# Substitutions in a nanobody designed against Na(+)-translocating NADH-quinone reductase subunit F

The target was Na(+)-translocating NADH-quinone reductase subunit F from Negativicutes.

Target sequence: MPQLMTKEEIHEFGLQILSRYLEANAYEIEMMHPNMQMFPHIIAKKNGQLVFIIAATDVYPNKGSFADSEKAALLENAAKFDAQAACAYLGIANAAGAKAKDKELCGKAYKNANFLTDFGGLEFIYFKD

Starting nanobody, numbered sequentially along the chain: QVQLQESGGGLVQAGGSLRLSCAASGRTSGIVLMGWFRQAPGTEREFVAAIFTDSGSTYYADSVKGRFTISIDKAKNTVYLQMNSLKPEDTAVYYCAALVLREGSFPTIYWGQGTQVTVSS

Here is the predicted structure of the unmutated complex.
Amino acid sequence: MPQLMTKEEIHEFGLQILSRYLEANAYEIEMMHPNMQMFPHIIAKKNGQLVFIIAATDVYPNKGSFADSEKAALLENAAKFDAQAACAYLGIANAAGAKAKDKELCGKAYKNANFLTDFGGLEFIYFKD
Amino acid sequence: QVQLQESGGGLVQAGGSLRLSCAASGRTSGIVLMGWFRQAPGTEREFVAAIFTDSGSTYYADSVKGRFTISIDKAKNTVYLQMNSLKPEDTAVYYCAALVLREGSFPTIYWGQGTQVTVSS
């Protein structure tokens, strides 16, 4: 019987997607860990600028999200180290579901399945006036 | 709980050098980033330099690049700040900080008590 990924496994998979994006966009990853409840999930550098990153990954039809209080806390912590703050919101879908045009199967994040990914890049957070 | 103890501050003439030390003790296993901050009277505390404890990668404020060097001795859980070509503008209390990851929460930043650096002209 195929097993579904746990929330932790989905998060770790999302971090792999994010890591590839960061490397492809000239970021250097300075710290990354798999625990979804320990923020930030990644600290990266680009052009001498640090960025603290939190990432959330969910399965079709949902996409990862964070509360406003979580984003504000990330920004406050990053600013103390002269770093930027960013969120990564990721979605994944079972590729077999997409091929078969089967929406229920799209939401089945089976271990070892192939996935389509939905990630629009980092969303930076700034202090407001 | 993490305790940070700074040492090495003092009085030095402009153009001189000082080396600050910060020893971390207690539950140090969650420390991912250590750094130095400074605060002059009537100003906000400002970032000076940081080092990632695992990789050894370093980061500096623009005002100290090329003059200050941060380093770490992992065996002693101690970070150092070598300060060269000191200017009167570098006069401040220097604080060590450690960023500690925590499950179910945002990281905790622990601060040392501070060590005074005074640069005379």
């Amino acid at each position: 019987m195929p097993q579904l990924m746990t929330k932790e496994e989905i998060h770790e998979f999302g971090l792999q997607i994010l890591s590839r994006y960061l490397e492809a966009n000239a970021y250097e990853i300075e710290m990354m860990h798999p625990n979804m409840q320990m923020f930030p999930h990644i600290i990266a550098k680009k052009n001498g600028q640090l960025v603290f990153i939190i990432a959330a990954t969910d399965v079709y039809p949902n996409k990862g999200s964070f509360a406003d209080s979580e984003k504000a806390a990330l920004l406050e912590n990053a600013a103390k180290f002269d770093a930027q703050a960013a969120c990564a919101y990721l979605g994944i879908a079972n590729a077999a579901g997409a091929k078969a045009k089967d929406k229920e199967l799209c939401g089945k994040a089976y271990k070892n399945a192939n996935f389509l990914t939905d990630f629009g890049g980092l969303e930076f957070i700034y202090f407001k006036d | 709980q993490v305790q940070l103890q700074e040492s090495g501050g003092g009085l030095v003439q402009a153009g001189g050098s000082l080396r600050l030390s910060c020893a971390a003790s207690g539950r140090t296993s969650g420390i991912v980033l250590m750094g130095w901050f400074r605060q002059a009277p009537g100003t906000e505390r400002e970032f000076v330099a940081a080092i990632f404890t695992d990789s050894g990668s370093t980061y500096y404020a623009d005002s100290v690049k090329g003059r200050f060097t941060i380093s770490i001795d992992k065996a002693k859980n101690t970070v150092y700040l070598q300060m060269n070509s000191l200017k009167p503008e570098d006069t401040a209390v220097y604080y060590c900080a450690a960023l500690v990851l925590r499950e179910g929460s945002f990281p905790t930043i622990y601060w040392g008590q501070g060590t005074q650096v005074t640069v005379s002209s």

All structures and binding outcomes described here were computed, not measured.

## Step 1: L99F+S105T

In the starting design, the initial reference, CDR3 residue Leu99 lay against target Phe52 and Phe81, while Ser105 grazed the target's Gln37–Phe39 loop. The variant was predicted to bind more weakly and was dropped. Phe99 also reached target Pro40, but binder Pro107 lost that residue and binder Phe106 lost target Leu74. The larger ring may have displaced its CDR3 neighbours.

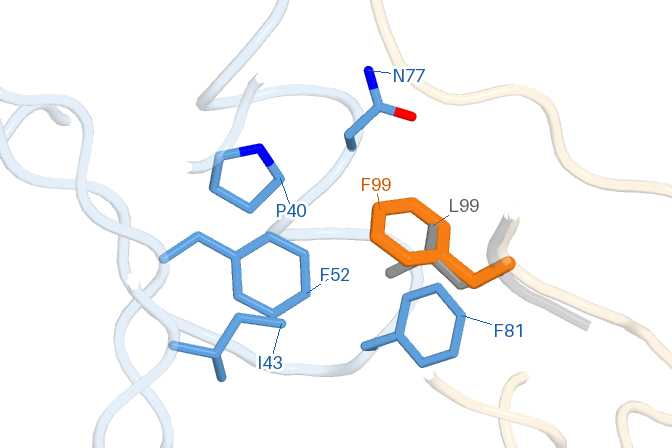
L99F near target Pro40, Phe52 and Phe81, with the old side chain gray, the new one orange and target residues blue. In every panel, a dashed line is a polar contact in that particular model; the description keeps to bonds found in a majority of the models.

## Step 2: Y59V+F106Y

Tyr59 in CDR2 rested on target Lys45 and Leu50, and Phe106 in CDR3 on target Phe39, Glu70, Ala73 and Leu74. Predicted binding hardly changed, so the reference stayed. Val59 retained only Leu50 and Tyr106 lost Leu74, losses perhaps offset by new hydrogen bonds from binder Ser57 and Thr58 to Lys45.

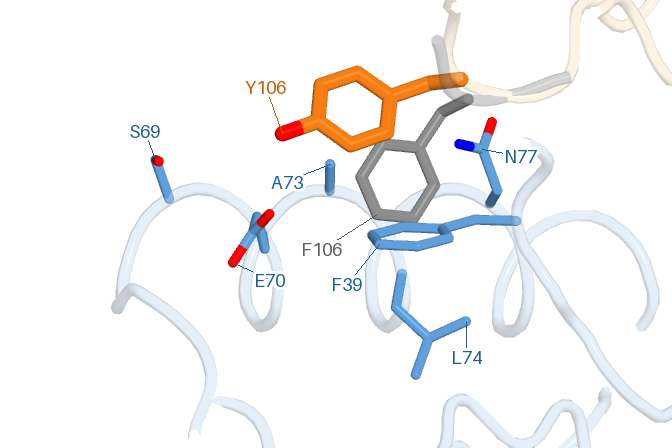
F106Y beside target Phe39, Glu70, Ala73 and Leu74.

## Step 3: Y59F+L101D+P107L

Binder Tyr59 contacted target Lys45 and Leu50; in CDR3, Leu101 met target Met31 and Met38, and Pro107 target Pro40 and Asn77. The combination was expected to hurt greatly and was discarded. No reliable pose emerged. Placing aspartate's charge against two methionines was one plausible cause.

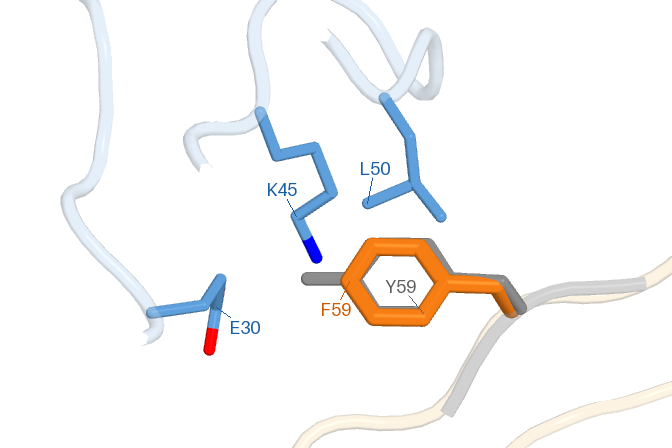
Y59F near target Glu30, Lys45 and Leu50.

## Step 4: F52I+F106P

The binder's Phe52, in CDR2, covered target Glu30, Ile43 and Leu50, while Phe106 bridged target Phe39 and the Ala73 region. Much weaker binding was predicted, and the reference stood. The variant could not be placed with confidence, possibly because two aromatic surfaces were removed at once.

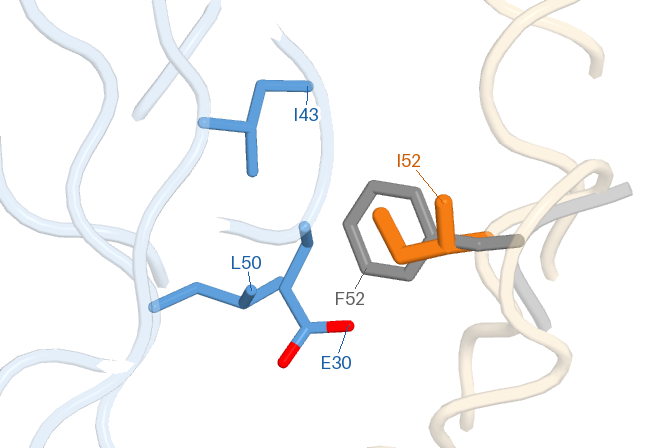
F52I against target Glu30, Ile43 and Leu50.

## Step 5: F106I+P107R

Binder Phe106 and Pro107 spanned the space from target Phe39 and Pro40 to the helix bearing Ala73 and Asn77. Their replacement was expected to hurt severely and was not kept. Ile106 reached only Ala73 and Arg107 found no stable partner, although binder Ile109 gained Asn77. A long, charged residue probably fitted poorly in proline's place.

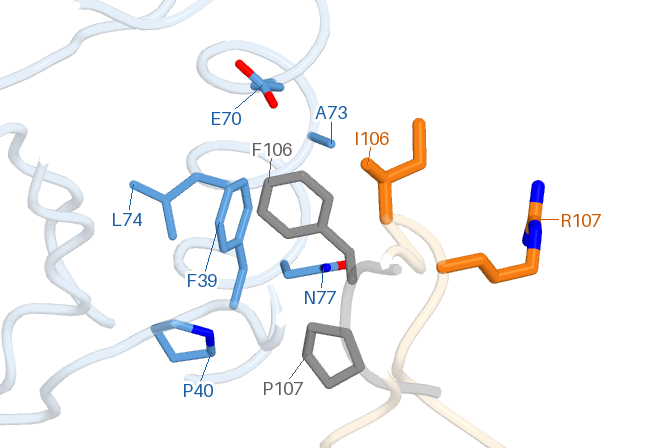
F106I+P107R near target Phe39, Pro40, Ala73 and Asn77.

## Step 6: S55K+Y59W+I109Y

In CDR2, Ser55 skimmed target Glu30 and Tyr59 met target Lys45 and Leu50; Ile109 in CDR3 leaned on target Lys80 and Phe81. This variant, predicted to bind more weakly, was set aside. Lys55, Trp59 and Tyr109 hydrogen-bonded to the target backbone at Ile29, Phe81 and Asn77, respectively, and added packing. These gains left the outcome unexplained.

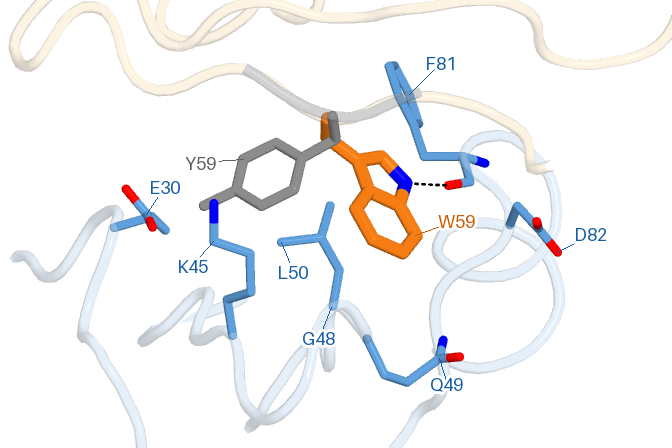
Y59W among target Gly48, Gln49, Leu50 and Phe81.

## Step 7: R102N+G104H

In CDR3, Arg102 brushed target Gln37 and Met38, and Gly104 shared a backbone hydrogen bond with Gln37. The variant was predicted to bind more tightly and became the reference. Asn102 remained peripheral and His104 hydrogen-bonded to Gln37, while the backbones of binder Glu103 and Ser105 gained bonds to target Asn35 and Phe39, respectively. Together, the substitutions may have aligned CDR3 better with this target loop.

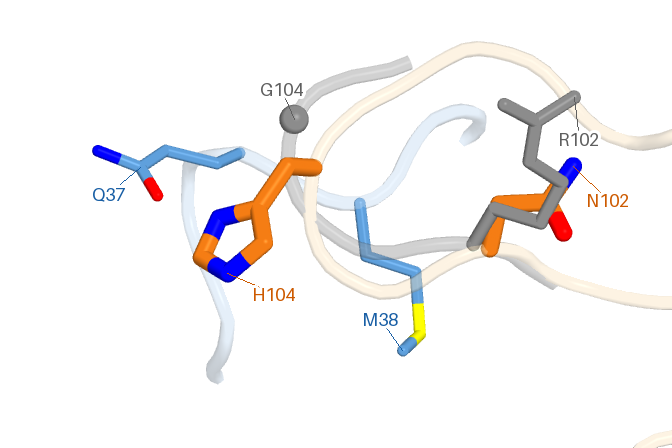
R102N+G104H beside target Gln37 and Met38.

## Step 8: S105R+F106V

Binder Ser105 paired through its backbone with target Gln37 and Phe39, and Phe106 touched target Phe39, Glu70, Ala73 and Leu74. The substitutions were expected to make little difference and were not adopted. Arg105 lost the Phe39 bond but lay along Gln37 and Phe39 and formed a salt bridge with Glu70, perhaps compensating for Val106 reaching only Ala73.

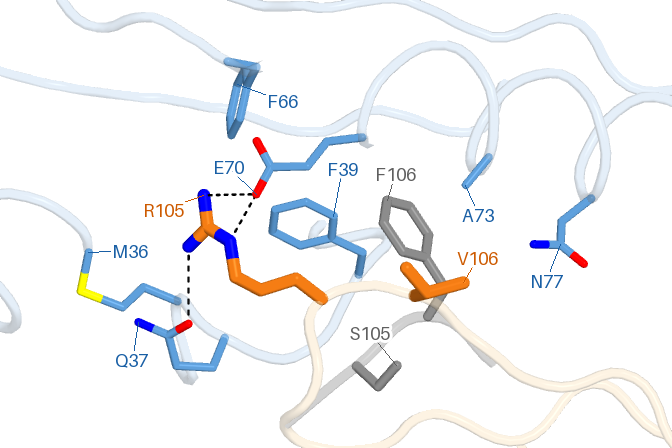
S105R+F106V near target Gln37, Phe39, Glu70 and Ala73.

## Step 9: S57K+E103Y

Ser57 in CDR2 hydrogen-bonded to target Glu30; Glu103 in CDR3 touched target Met38 and bonded through its backbone to target Asn35. Weaker binding was predicted, leaving the reference unchanged. Lys57 formed a salt bridge with Glu30, and Tyr103 contacted Asn35 and Met38 without the backbone bond. The new ion pair may not have repaid the cost of shedding water.

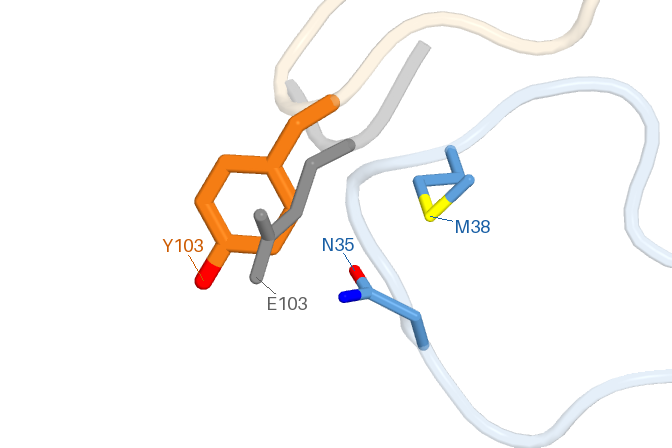
E103Y beside target Asn35 and Met38.

## Step 10: Y59M+L99I

In the reference, Tyr59 touched target Leu50, and Leu99 target Phe52 and Phe81. The pair was expected to hurt substantially and was rejected. No dependable pose was available to explain this, though isoleucine's branching near the backbone might have suited the aromatic patch poorly.

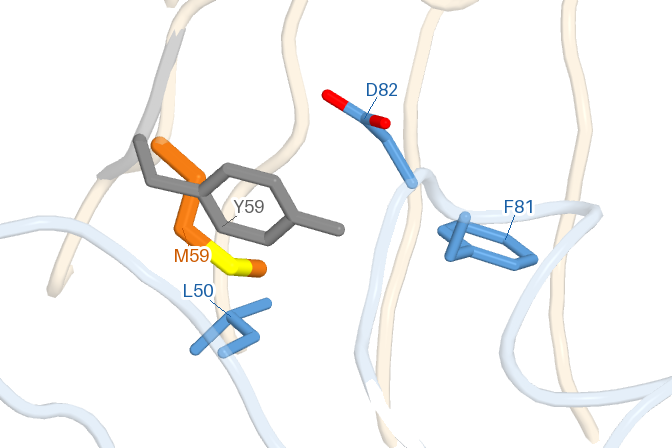
Y59M, overlaid on the reference pose, near target Leu50, Phe81 and Asp82.

## Step 11: F52Y+S55V+F106S

Binder Phe52 sat on target Glu30, Ile43 and Leu50, Ser55 grazed Glu30, and Phe106 lay between target Phe39 and the helix. Predicted binding was far weaker, and the reference remained. The pose was uncertain. As in step 4, positions 52 and 106 changed together; the earlier tolerance of Val106 cast tentative suspicion on position 52.

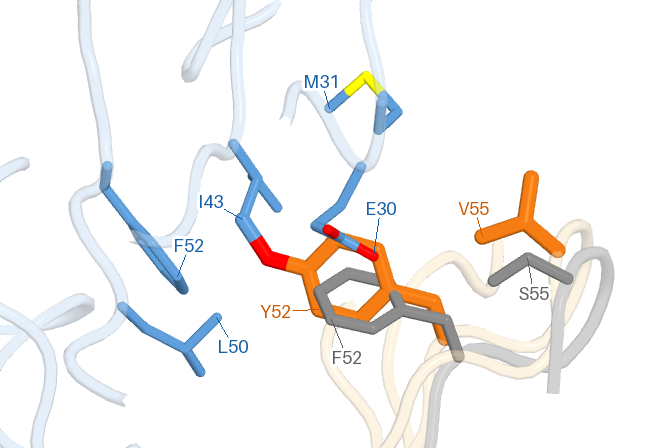
F52Y+S55V near target Glu30, Ile43 and Leu50.

## Step 12: Y59T+S105G

Binder Tyr59 rested on target Leu50, and Ser105 made backbone bonds with target Gln37 and Phe39. These substitutions were expected to help, and both entered the reference. Thr59 kept Leu50 and bonded to the backbone of target Gly48, while Gly105 preserved the loop pairing. Binder Ser57 and Thr58 gained bonds to target Lys45, as they had with Val59, suggesting that a small branched residue let CDR2 settle closer.

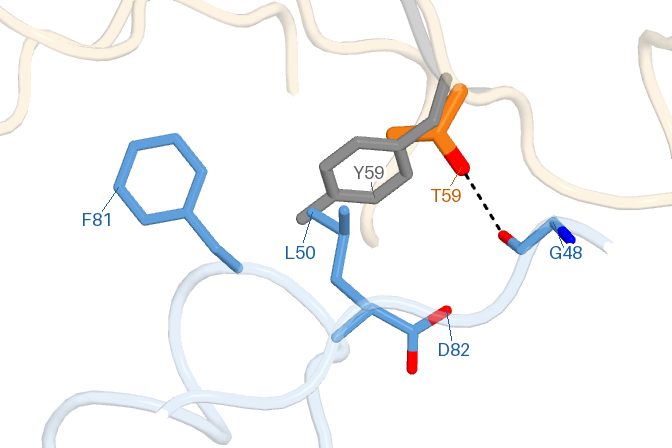
Y59T beside target Gly48 and Leu50.

## Step 13: L33I+F106P

Leu33 in CDR1 touched target Phe81, and Phe106 contacted target Phe39, Glu70, Ala73, Leu74 and Asn77. The variant was predicted to bind about equally well and was not retained. Ile33 kept Phe81, whereas Pro106 met only Ala73. Proline's rigidity may have made up for the lost packing.

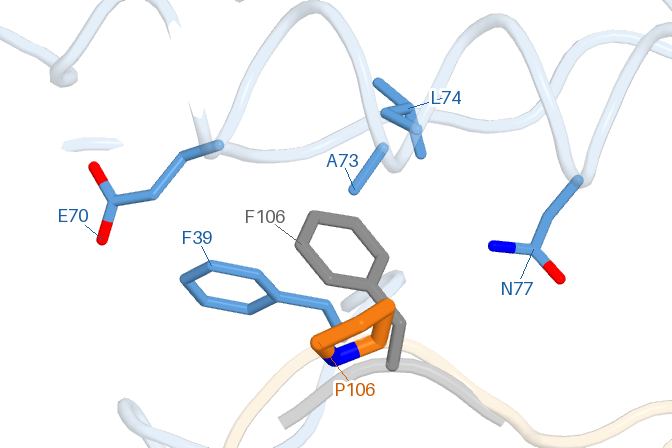
F106P near target Phe39, Ala73 and Asn77.

## Step 14: G105L+P107A

Binder Gly105 paired with target Gln37 and Phe39, and Pro107 lay against target Pro40 and Asn77. Much weaker binding was predicted, so neither substitution was kept. The Ala107 backbone bonded to Phe39 and Asn77, but Leu105, while touching Phe39, lost its Gln37 bond, and binder His104 no longer rested on Gln37. Leucine may have pried the loops apart.

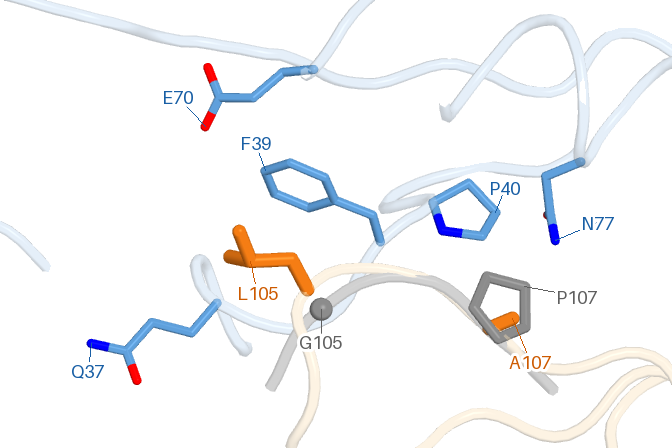
G105L+P107A beside target Gln37, Phe39, Pro40 and Asn77.

## Step 15: V32P+F106P+P107A

Val32 in CDR1 had no lasting target contact; Phe106 bridged target Phe39 and the helix, and Pro107 met target Pro40 and Asn77. Tighter binding was predicted, making this variant the reference. Pro32 reached target Met31, Pro106 touched target Ala73, and the Ala107 backbone bonded to Phe39 and Asn77. Binder Leu33 gained target Phe52, and Ile109 gained Asn77. Alanine supplies a backbone NH that proline lacks, so shifting the proline may have extended the pairing while preserving stiffness, although no substitution was tested alone.

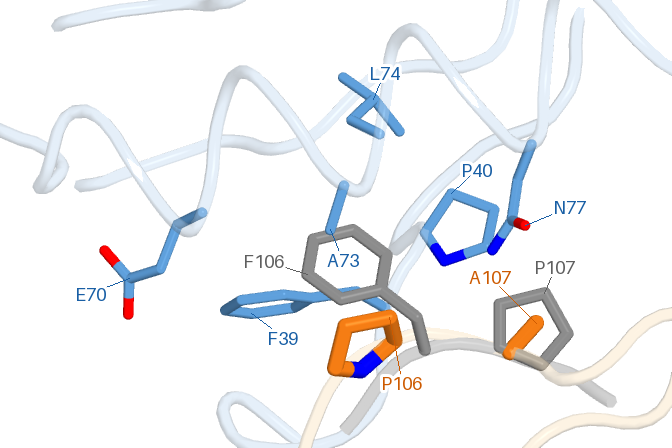
F106P+P107A near target Phe39, Pro40, Ala73 and Asn77.

## Step 16: L101I+E103K+I109Q

Binder Leu101 contacted target Met31 and Met38, Glu103 skirted the target's Gln37 loop, and Ile109 lay on target Asn77, Lys80 and Phe81. The set was expected to hurt greatly and was dropped. Ile101 and Lys103 mirrored their predecessors' contacts, while Gln109 exchanged packing on Asn77 for a bond to its backbone. Such modest differences did not explain the large effect.

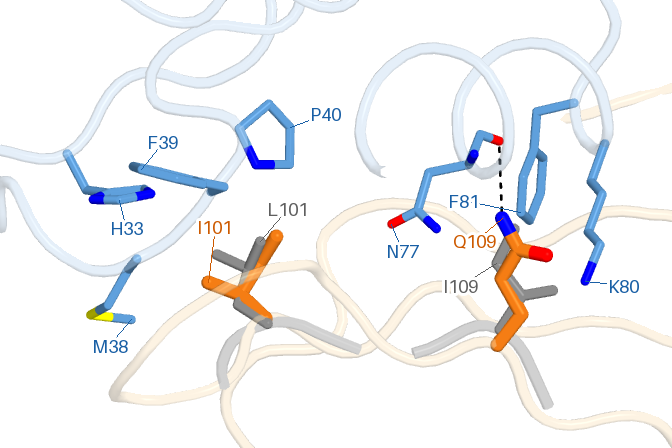
L101I+I109Q near target Met38, Asn77, Lys80 and Phe81.

## Step 17: L33M+E103D+P106F

Binder Leu33 met target Phe52 and Phe81, Glu103 lightly touched target Asn35, Gln37 and Met38, and Pro106 sat on target Ala73. The variant was predicted to bind more weakly than the reference, which stayed. Met33 and Asp103 kept the same partners. Phe106 regained target Phe39, Glu70 and Leu74, but binder Ile109 lost target Asn77, hinting that loop shape mattered more here than contact area.

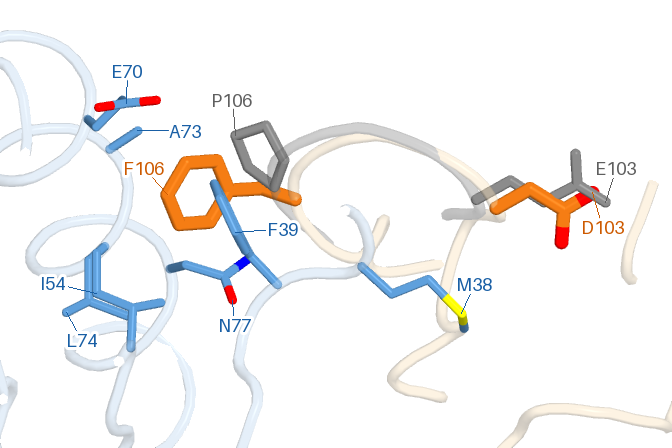
E103D+P106F near target Met38, Phe39, Glu70 and Ala73.

## Step 18: G35N+G105F

Gly35 in CDR1 scarcely reached target Phe81, and Gly105 paired with target Gln37 and Phe39. Replacing both was expected to hurt severely, and the reference was retained. No trustworthy pose resulted; either added side chain could have crowded the interface or strained the backbone.

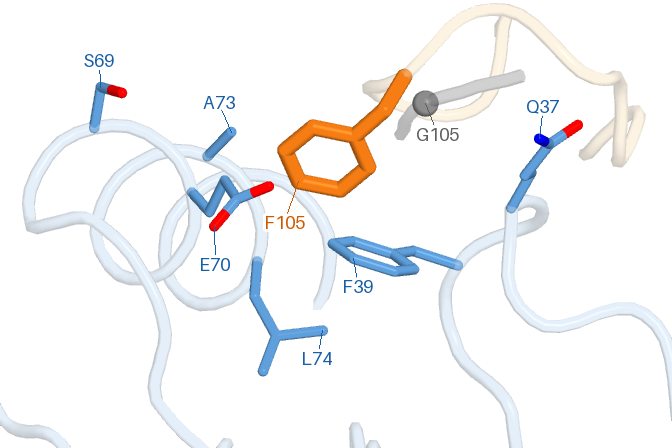
G105F near target Gln37, Phe39 and Glu70.

## Final design and target preferences

The best design came from step 15. It carried V32P+Y59T+R102N+G104H+S105G+F106P+P107A and was predicted, with a confidently modelled interface, to bind far more tightly than the starting nanobody.

Final sequence: QVQLQESGGGLVQAGGSLRLSCAASGRTSGIPLMGWFRQAPGTEREFVAAIFTDSGSTTYADSVKGRFTISIDKAKNTVYLQMNSLKPEDTAVYYCAALVLNEHGPATIYWGQGTQVTVSS

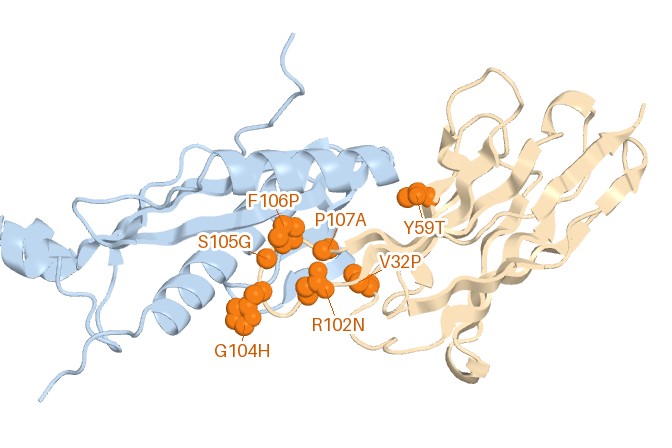
The final complex, with the target pale blue, the binder pale orange and side chains differing from the start as orange spheres.

The predictions favored hydrophobic cover for target Phe81 and its surroundings, supplied by binder Leu33, Phe37, Leu99 and Ile109, with Pro32 and Leu101 at the target's Met31–Met38 patch. In CDR2, they favored Phe52 over target Ile43 and Leu50, a compact Thr59, and small polar residues bonding to target Glu30 and Lys45. In CDR3, they favored backbone pairing with target Gln37 and Phe39 through Gly105 and Ala107, alongside His104 and Pro106; an aromatic residue at 106 was dispensable.

The predictions disfavored variants with large hydrophobic residues at binder position 105, long side chains at 107, or replacements of binder Phe52, Leu99, Leu101, Glu103 or Ile109, even conservative ones. Because substitutions always came in groups, these single-position preferences remained inferences.